# Varying a nanobody against a Tol-Pal system thioesterase

The target was the Tol-Pal system-associated acyl-CoA thioesterase from Alphaproteobacteria, and the binder was a 119-residue nanobody. All structures and binding effects here are model predictions, and experiments might show otherwise.

Target sequence: MKPHDFEWPVRVYYEDTDSGGVVYHSIYLNYLERARTEWLRSMGFDQSALARERGLVFAVSRIQVHFLAPARMDDALMITLTLAKQGGASLQLQQQIQRLSDSSVLIRADVRIAMLNGEFRPTRIPPDLLQQTF

Starting nanobody: EVQLVESGGGVVQPGGSLRLSCAASGSIFGIAYMAWYRQAPGKQRELVALIVTEDFIDSADSVKGRFTISRVNAKDTVYLQMNSLRPEDTALYYCYMYVKLRGGARPYWGQGTLVTVSS

The two are predicted to dock like this:
Amino acid sequence: MKPHDFEWPVRVYYEDTDSGGVVYHSIYLNYLERARTEWLRSMGFDQSALARERGLVFAVSRIQVHFLAPARMDDALMITLTLAKQGGASLQLQQQIQRLSDSSVLIRADVRIAMLNGEFRPTRIPPDLLQQTF
Amino acid sequence: EVQLVESGGGVVQPGGSLRLSCAASGSIFGIAYMAWYRQAPGKQRELVALIVTEDFIDSADSVKGRFTISRVNAKDTVYLQMNSLRPEDTALYYCYMYVKLRGGARPYWGQGTLVTVSS
Repeated sequence: MKPHDFEWPVRVYYEDTDSGGVVYHSIYLNYLERARTEWLRSMGFDQSALARERGLVFAVSRIQVHFLAPARMDDALMITLTLAKQGGASLQLQQQIQRLSDSSVLIRADVRIAMLNGEFRPTRIPPDLLQQTF
Repeated sequence: EVQLVESGGGVVQPGGSLRLSCAASGSIFGIAYMAWYRQAPGKQRELVALIVTEDFIDSADSVKGRFTISRVNAKDTVYLQMNSLRPEDTALYYCYMYVKLRGGARPYWGQGTLVTVSS
């Protein structure tokens, strides 16, 4: 059984591709971010309220991406996410982008997101938010 | 509480057909997407087919042309029509839905329905 904590489907649209019909490498970062956003939402994490009421936001502090194979126009993709490590002020995530039709892994990524305060400095993730994640 | 209930599994001869169904129960505000997964003995769970909308459907190459996924939003139900079944399709089939709730959206899994293809 392959462990991962979350998955989110994405279809590649023409706007995501270059003239050769393959996805620009920067667009993969948007796909990865959409999955992280939906993952947090699935745990009841209201990012807008957190930012508005407490001045706290998650931001990517580090990302390492391995581009293994291209996605093309009309591909259906599955973006996966595994929580690899939970720190006091950060989360270490492992993400993949897989093509649904052949299960090939197109992208592997290691992503660290950090909780930032209103001065854009790392701060501890409120404990009340963590009780729903695991 | 949301529960997914699969049905339609069974034993069938090679070349036969089965139709799996899975319905969500409970207080839900909608379902963002639905899927079927399967796990054969000794193998990893794999995606079989996924449906987001009638215009966003895909399936694994191994079942393309033989299996068709569909959804009925009014009944919060997903179907998998399985035709031209082969022994290699023998597996426990799991329903999956990403369900919208009042407090957010969450993934749910069914408990599985067994499909056995043998002569």

Residues are numbered sequentially along each chain, not by an antibody scheme. The target site spanned strand residues Asp5 to Arg11, Asp74, Ala76 and Met78, helical residues Arg41 to Met43, and loop residues Leu100 to Asp102.

## 1. Y33V and D55R

The first variant replaced binder Tyr33 in CDR1 with valine and Asp55 in CDR2 with arginine. Neither had assignable contacts, since the starting nanobody could not be placed reliably.

Following these substitutions, the complex showed impaired predicted binding. Its placement remained uncertain, so no contacts explained the decline, and the starting design was retained.

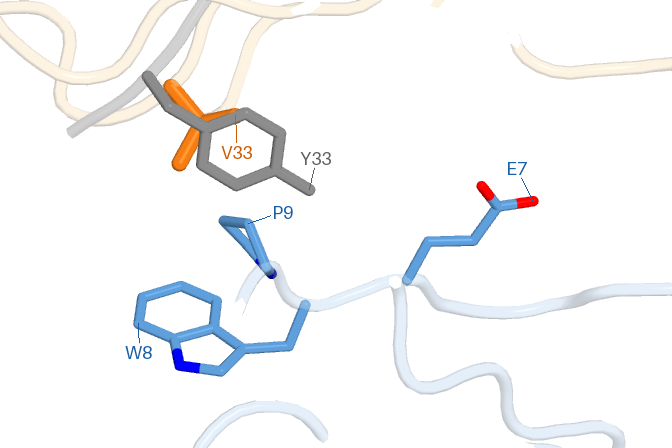
Y33V near target Glu7, Trp8 and Pro9, with the old side chain gray, the new one orange and target residues blue. Here and below, any dashes link polar atoms that lie close in one sampled model; the text counts only contacts that most of the models share.

## 2. S59N and K100L

Binder Ser59 in CDR2 became asparagine and Lys100 in CDR3 became leucine, again with no known contacts beforehand.

The predicted binding call was a large gain, making this the best design so far. The nanobody now had a defined position, yet neither new residue touched the target consistently. Contacts therefore did not explain the gain, and neither substitution could be credited alone.

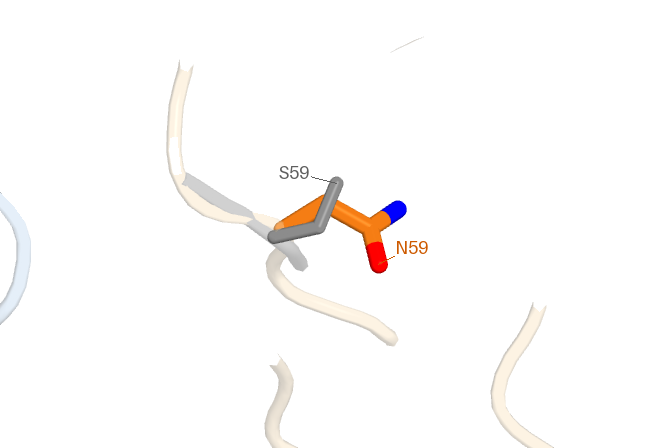
S59N with the two binders superimposed and no target residue near enough to draw.

## 3. Y33R

Binder Tyr33, which hydrogen-bonded to target Glu7 and lay against Glu7, Pro9 and Met78, became arginine.

This variant was predicted to associate far less readily than the best design so far, and it had no reliable placement. Arginine could in principle pair with glutamate, but probably could not replace a flat ring against proline and methionine.

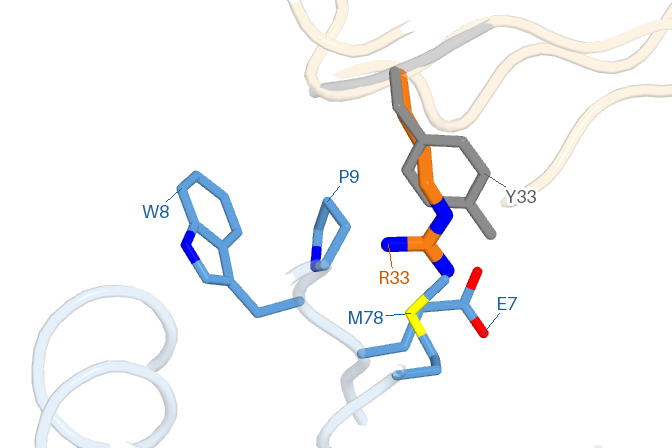
Y33R in superimposed binders, beside target Glu7, Trp8, Pro9 and Met78.

## 4. F56M

Methionine replaced binder Phe56, a CDR2 residue resting on target Pro9, Val10, Arg11 and Ala76.

Following F56M, modelled binding was severely impaired and the binding orientation became uncertain. Methionine is also hydrophobic, so this patch likely needed the breadth and rigidity of a ring.

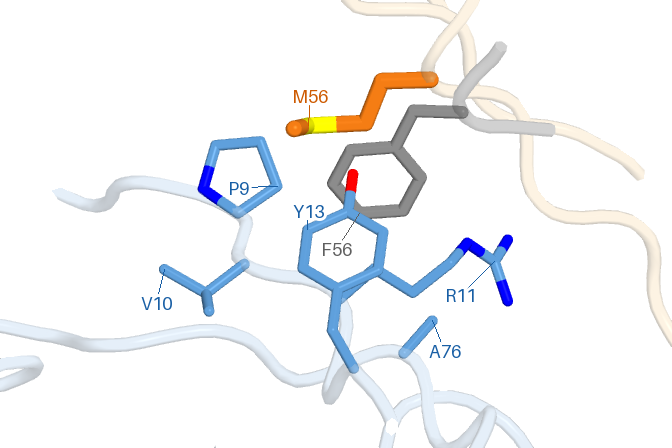
F56M beside target Pro9, Val10, Arg11, Tyr13 and Ala76.

## 5. G103P

Binder Gly103 in CDR3, which only grazed target Ser42 and Gln132, became proline.

The computed call was a gain, and G103P was carried forward. Pro103 packed against target Met43. Elsewhere, binder Leu47 met target Leu100, and binder Asp61 settled against target Ser101 with a hydrogen bond between their backbones, while binder Ala32 left target Trp8. Proline restricts backbone motion and may have steadied the loop in a better-fitting shape.

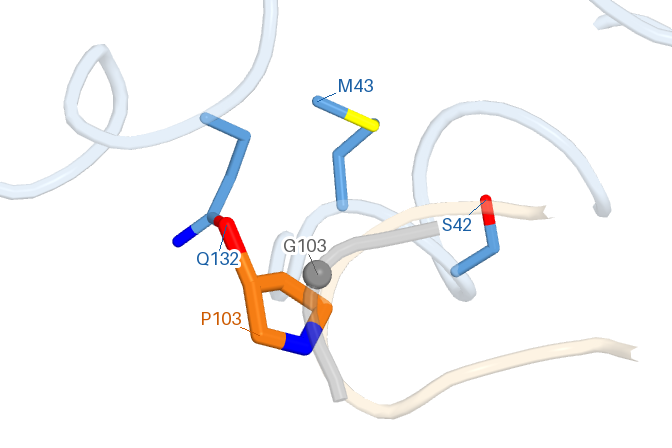
G103P beside target Ser42, Met43 and Gln132.

## 6. L100G

Glycine replaced binder Leu100, which by now sat against target Phe6 and Trp8.

The variant was expected to associate much less readily. Gly100 merely brushed target Ser42, and binder Pro103 left target Met43. The backbone hydrogen bond to target Arg11 shifted from binder Asp55 to Ile57. Removing the leucine probably uncovered the two aromatic residues and loosened CDR3.

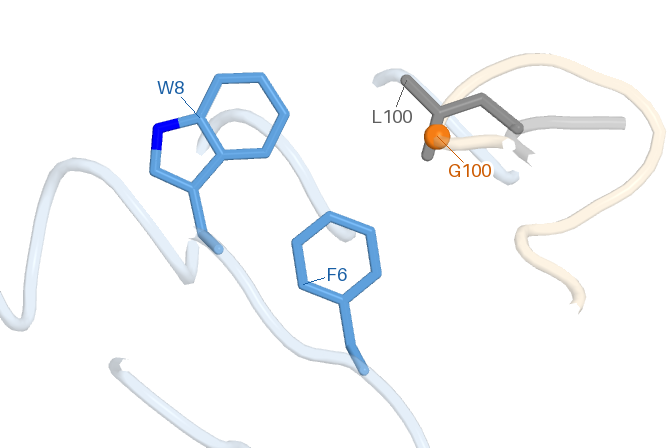
L100G in the binder, beside target Phe6 and Trp8.

## 7. D55S

Binder Asp55, which made a backbone hydrogen bond to target Arg11, became serine.

Following D55S, predicted binding was essentially unchanged, and aspartate was kept. Ser55 hardly reached Arg11, and binder Pro103 lost contact with target Met43. Neither interaction, nor the negative charge, appeared essential.

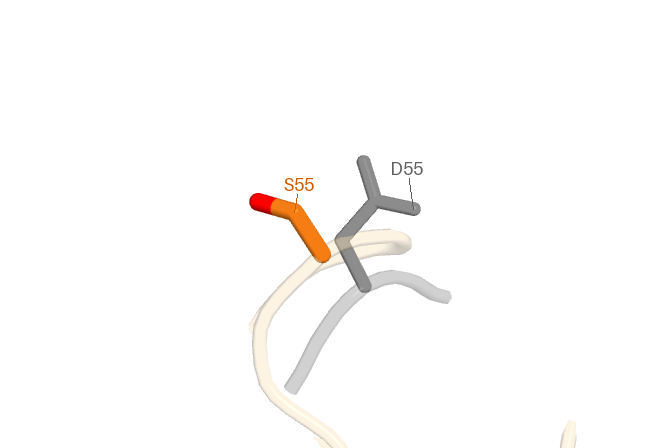
D55S, with no target residue near enough to draw.

## 8. Y33R

Arginine was tried again at binder position 33, now alongside Pro103. Tyr33 still hydrogen-bonded to target Glu7 and contacted Glu7, Pro9 and Met78.

The predicted call was a large loss, again without a dependable placement. The contacts gained with proline apparently could not compensate for the missing ring.

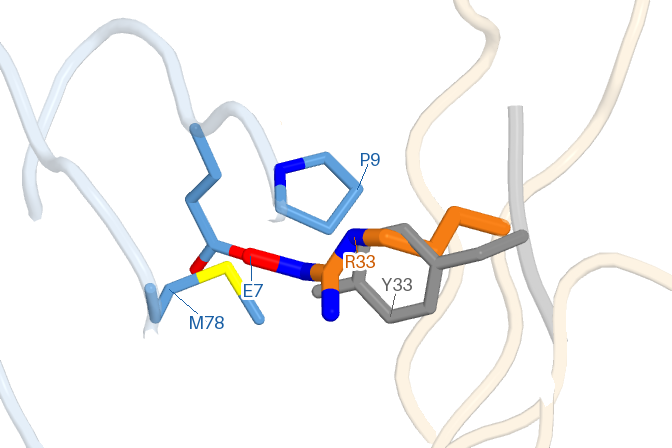
Y33R beside target Glu7, Pro9 and Met78.

## 9. V52Y

Binder Val52 in CDR2, which packed against target Pro9, was enlarged to tyrosine.

This variant was modelled as associating far less readily, although Tyr52 touched target Trp8 as well as Pro9. The contacts alone did not explain the loss, but the larger ring may have crowded a space suited to valine.

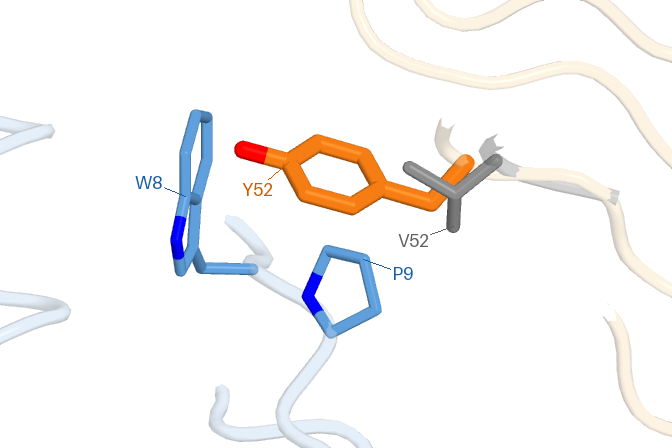
V52Y beside target Trp8 and Pro9.

## 10. G104Y

Tyrosine replaced binder Gly104, a CDR3 residue whose backbone hydrogen-bonded to that of target Ser42.

Following G104Y, computed binding was impaired. Tyr104 only skimmed Ser42, and binder Pro103 came off target Met43. Glycine's small size and flexibility probably let the loop approach the helix closely.

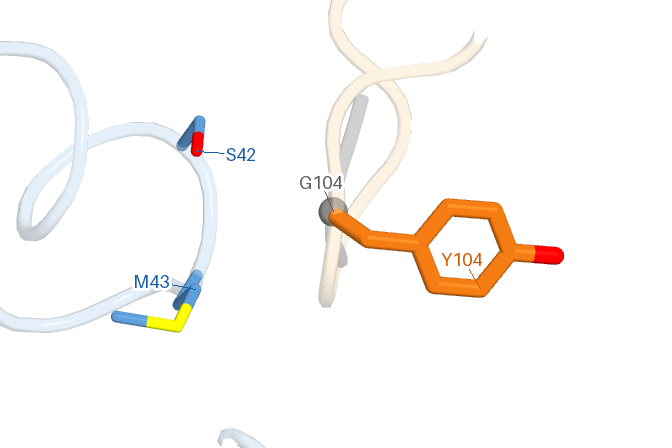
G104Y beside target Ser42 and Met43.

## 11. Y33M

Methionine replaced binder Tyr33 at its contact with target Glu7, Pro9 and Met78.

The predicted call was a large loss, and the nanobody could no longer be positioned with confidence. Since methionine is uncharged, arginine's charge was unlikely to be the whole problem earlier. Both lack the ring and its hydroxyl.

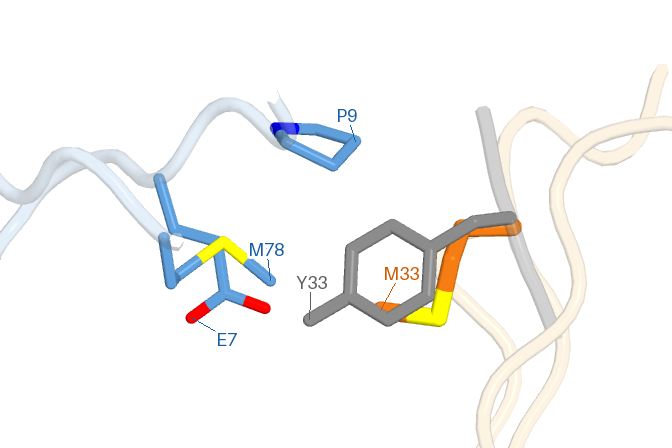
Y33M in superimposed binders, beside target Glu7, Pro9 and Met78.

## 12. Y33A

Alanine reduced binder Tyr33 to a methyl group, removing the parts that had bonded to target Glu7 and covered Pro9 and Met78.

The variant was predicted to associate much less readily and had no settled orientation. With short and long replacements faring alike, the likely cause was the loss of tyrosine's own interactions.

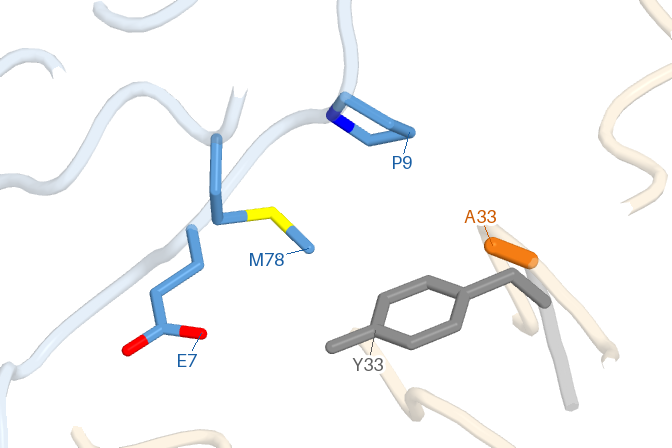
Y33A beside target Glu7, Pro9 and Met78.

## 13. Y33F and P103G

Binder Tyr33, hydrogen-bonded to target Glu7, became phenylalanine, while binder Pro103, lying against target Met43, reverted to glycine.

Following both substitutions, modelled binding was impaired. Phe33 still packed against target Glu7, Pro9 and Met78 but lacked the hydrogen bond, and Gly103 only grazed target Gln132. Binder Ala32 regained target Trp8, while binder Phe56 left target Ala76 and binder Asp61 left target Ser101.

The ring seemed sufficient to preserve a defined placement. The hydroxyl's value remained unclear, because undoing G103P could itself account for the decline.

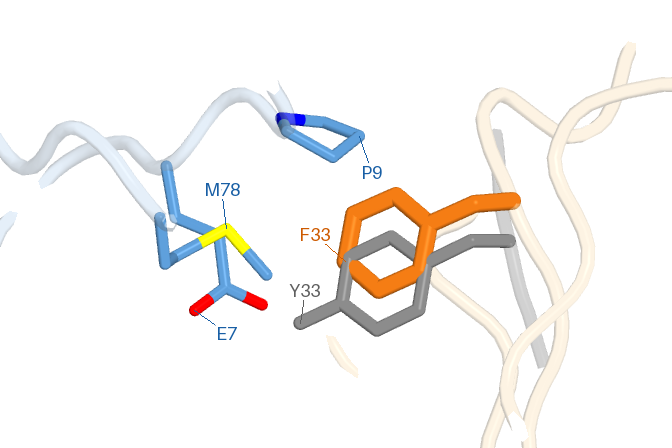
Y33F beside target Glu7, Pro9 and Met78.

## 14. F56L and P103N

Binder Phe56, resting on target Pro9, Val10, Arg11 and Ala76, became leucine, and binder Pro103, on target Met43, became asparagine.

The computed call was a large loss, with no trustworthy placement. This resembled the F56M result and fitted a need for an aromatic ring at position 56, although the loss of proline may also have contributed.

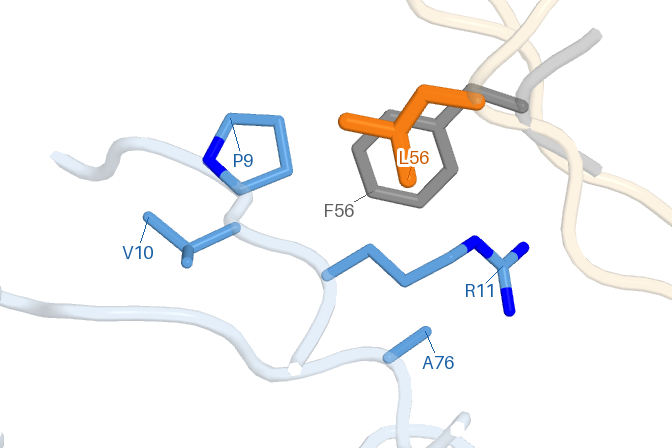
F56L beside target Pro9, Val10, Arg11 and Ala76.

## 15. D58E

Binder Asp58 in CDR2, which touched target Ala76, was lengthened to glutamate.

This variant was predicted to associate more readily and became the best design so far. Glu58 kept the Ala76 contact and also reached target Leu100 and Ser101. With charge unchanged, the extra methylene probably helped by bridging the strand and the neighboring loop.

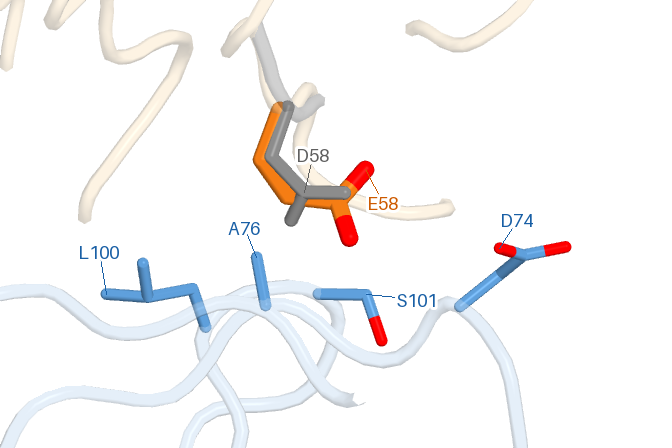
D58E beside target Asp74, Ala76, Leu100 and Ser101.

## 16. L101N

Asparagine replaced binder Leu101, a CDR3 residue with no persistent target contact.

Following L101N, predicted binding was about the same, and leucine was retained. Asn101 lightly touched target Ser42, and binder Glu58 lost contact with target Leu100. Position 101 probably lay too far outside the interface for this polarity change to matter.

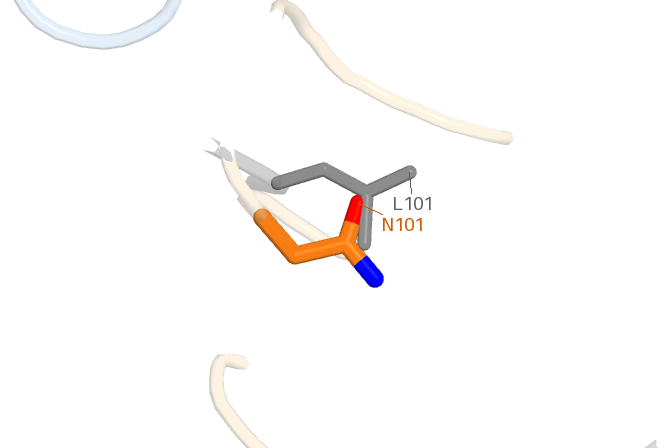
L101N, with no target residue near enough to draw.

## What this target wants from a binder

The best design overall was variant 15, carrying D58E, S59N, K100L and G103P. It had a confidently modelled interface and far better predicted binding than the starting nanobody.

Final nanobody: EVQLVESGGGVVQPGGSLRLSCAASGSIFGIAYMAWYRQAPGKQRELVALIVTEDFIENADSVKGRFTISRVNAKDTVYLQMNSLRPEDTALYYCYMYVLLRPGARPYWGQGTLVTVSS

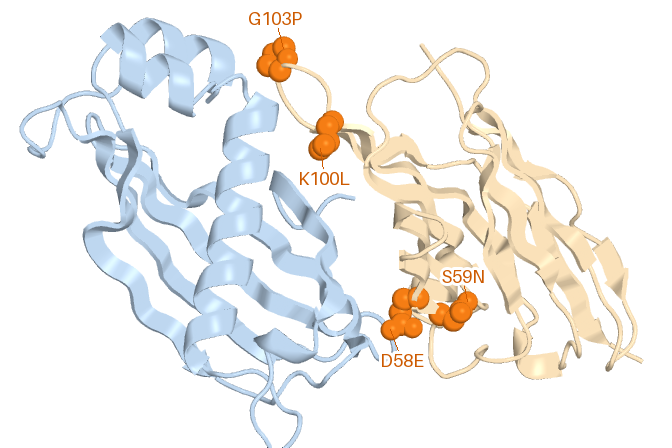
The final complex, with the target pale blue, the binder pale orange and side chains differing from the start as orange spheres.

The predictions favored two aromatic anchors on the target's strand surface: binder Tyr33 over target Glu7, Pro9 and Met78, and binder Phe56 over target Pro9 to Arg11 and Ala76. Nearby, they favored a compact valine at binder position 52 and the reach of glutamate at 58.

In CDR3, they favored a hydrophobic leucine at 100 against target Phe6 and Trp8, proline at 103, and glycine at 104 for backbone bonding to target Ser42. Binder positions 55 and 101 tolerated the small polar replacements tried singly.

Other modelled contacts were never tested by substitution. Binder Tyr96 and Tyr98 hydrogen-bonded to target Glu7, Ala105 lay against target Phe6, and Leu47 and Leu50 met target Leu100. Binder Asp61 bonded to target Ser101 but sat near the like charge of target Asp102.

The predictions argued against removing either aromatic anchor, stripping the side chain from binder position 100, or placing a bulky ring at 52 or 104.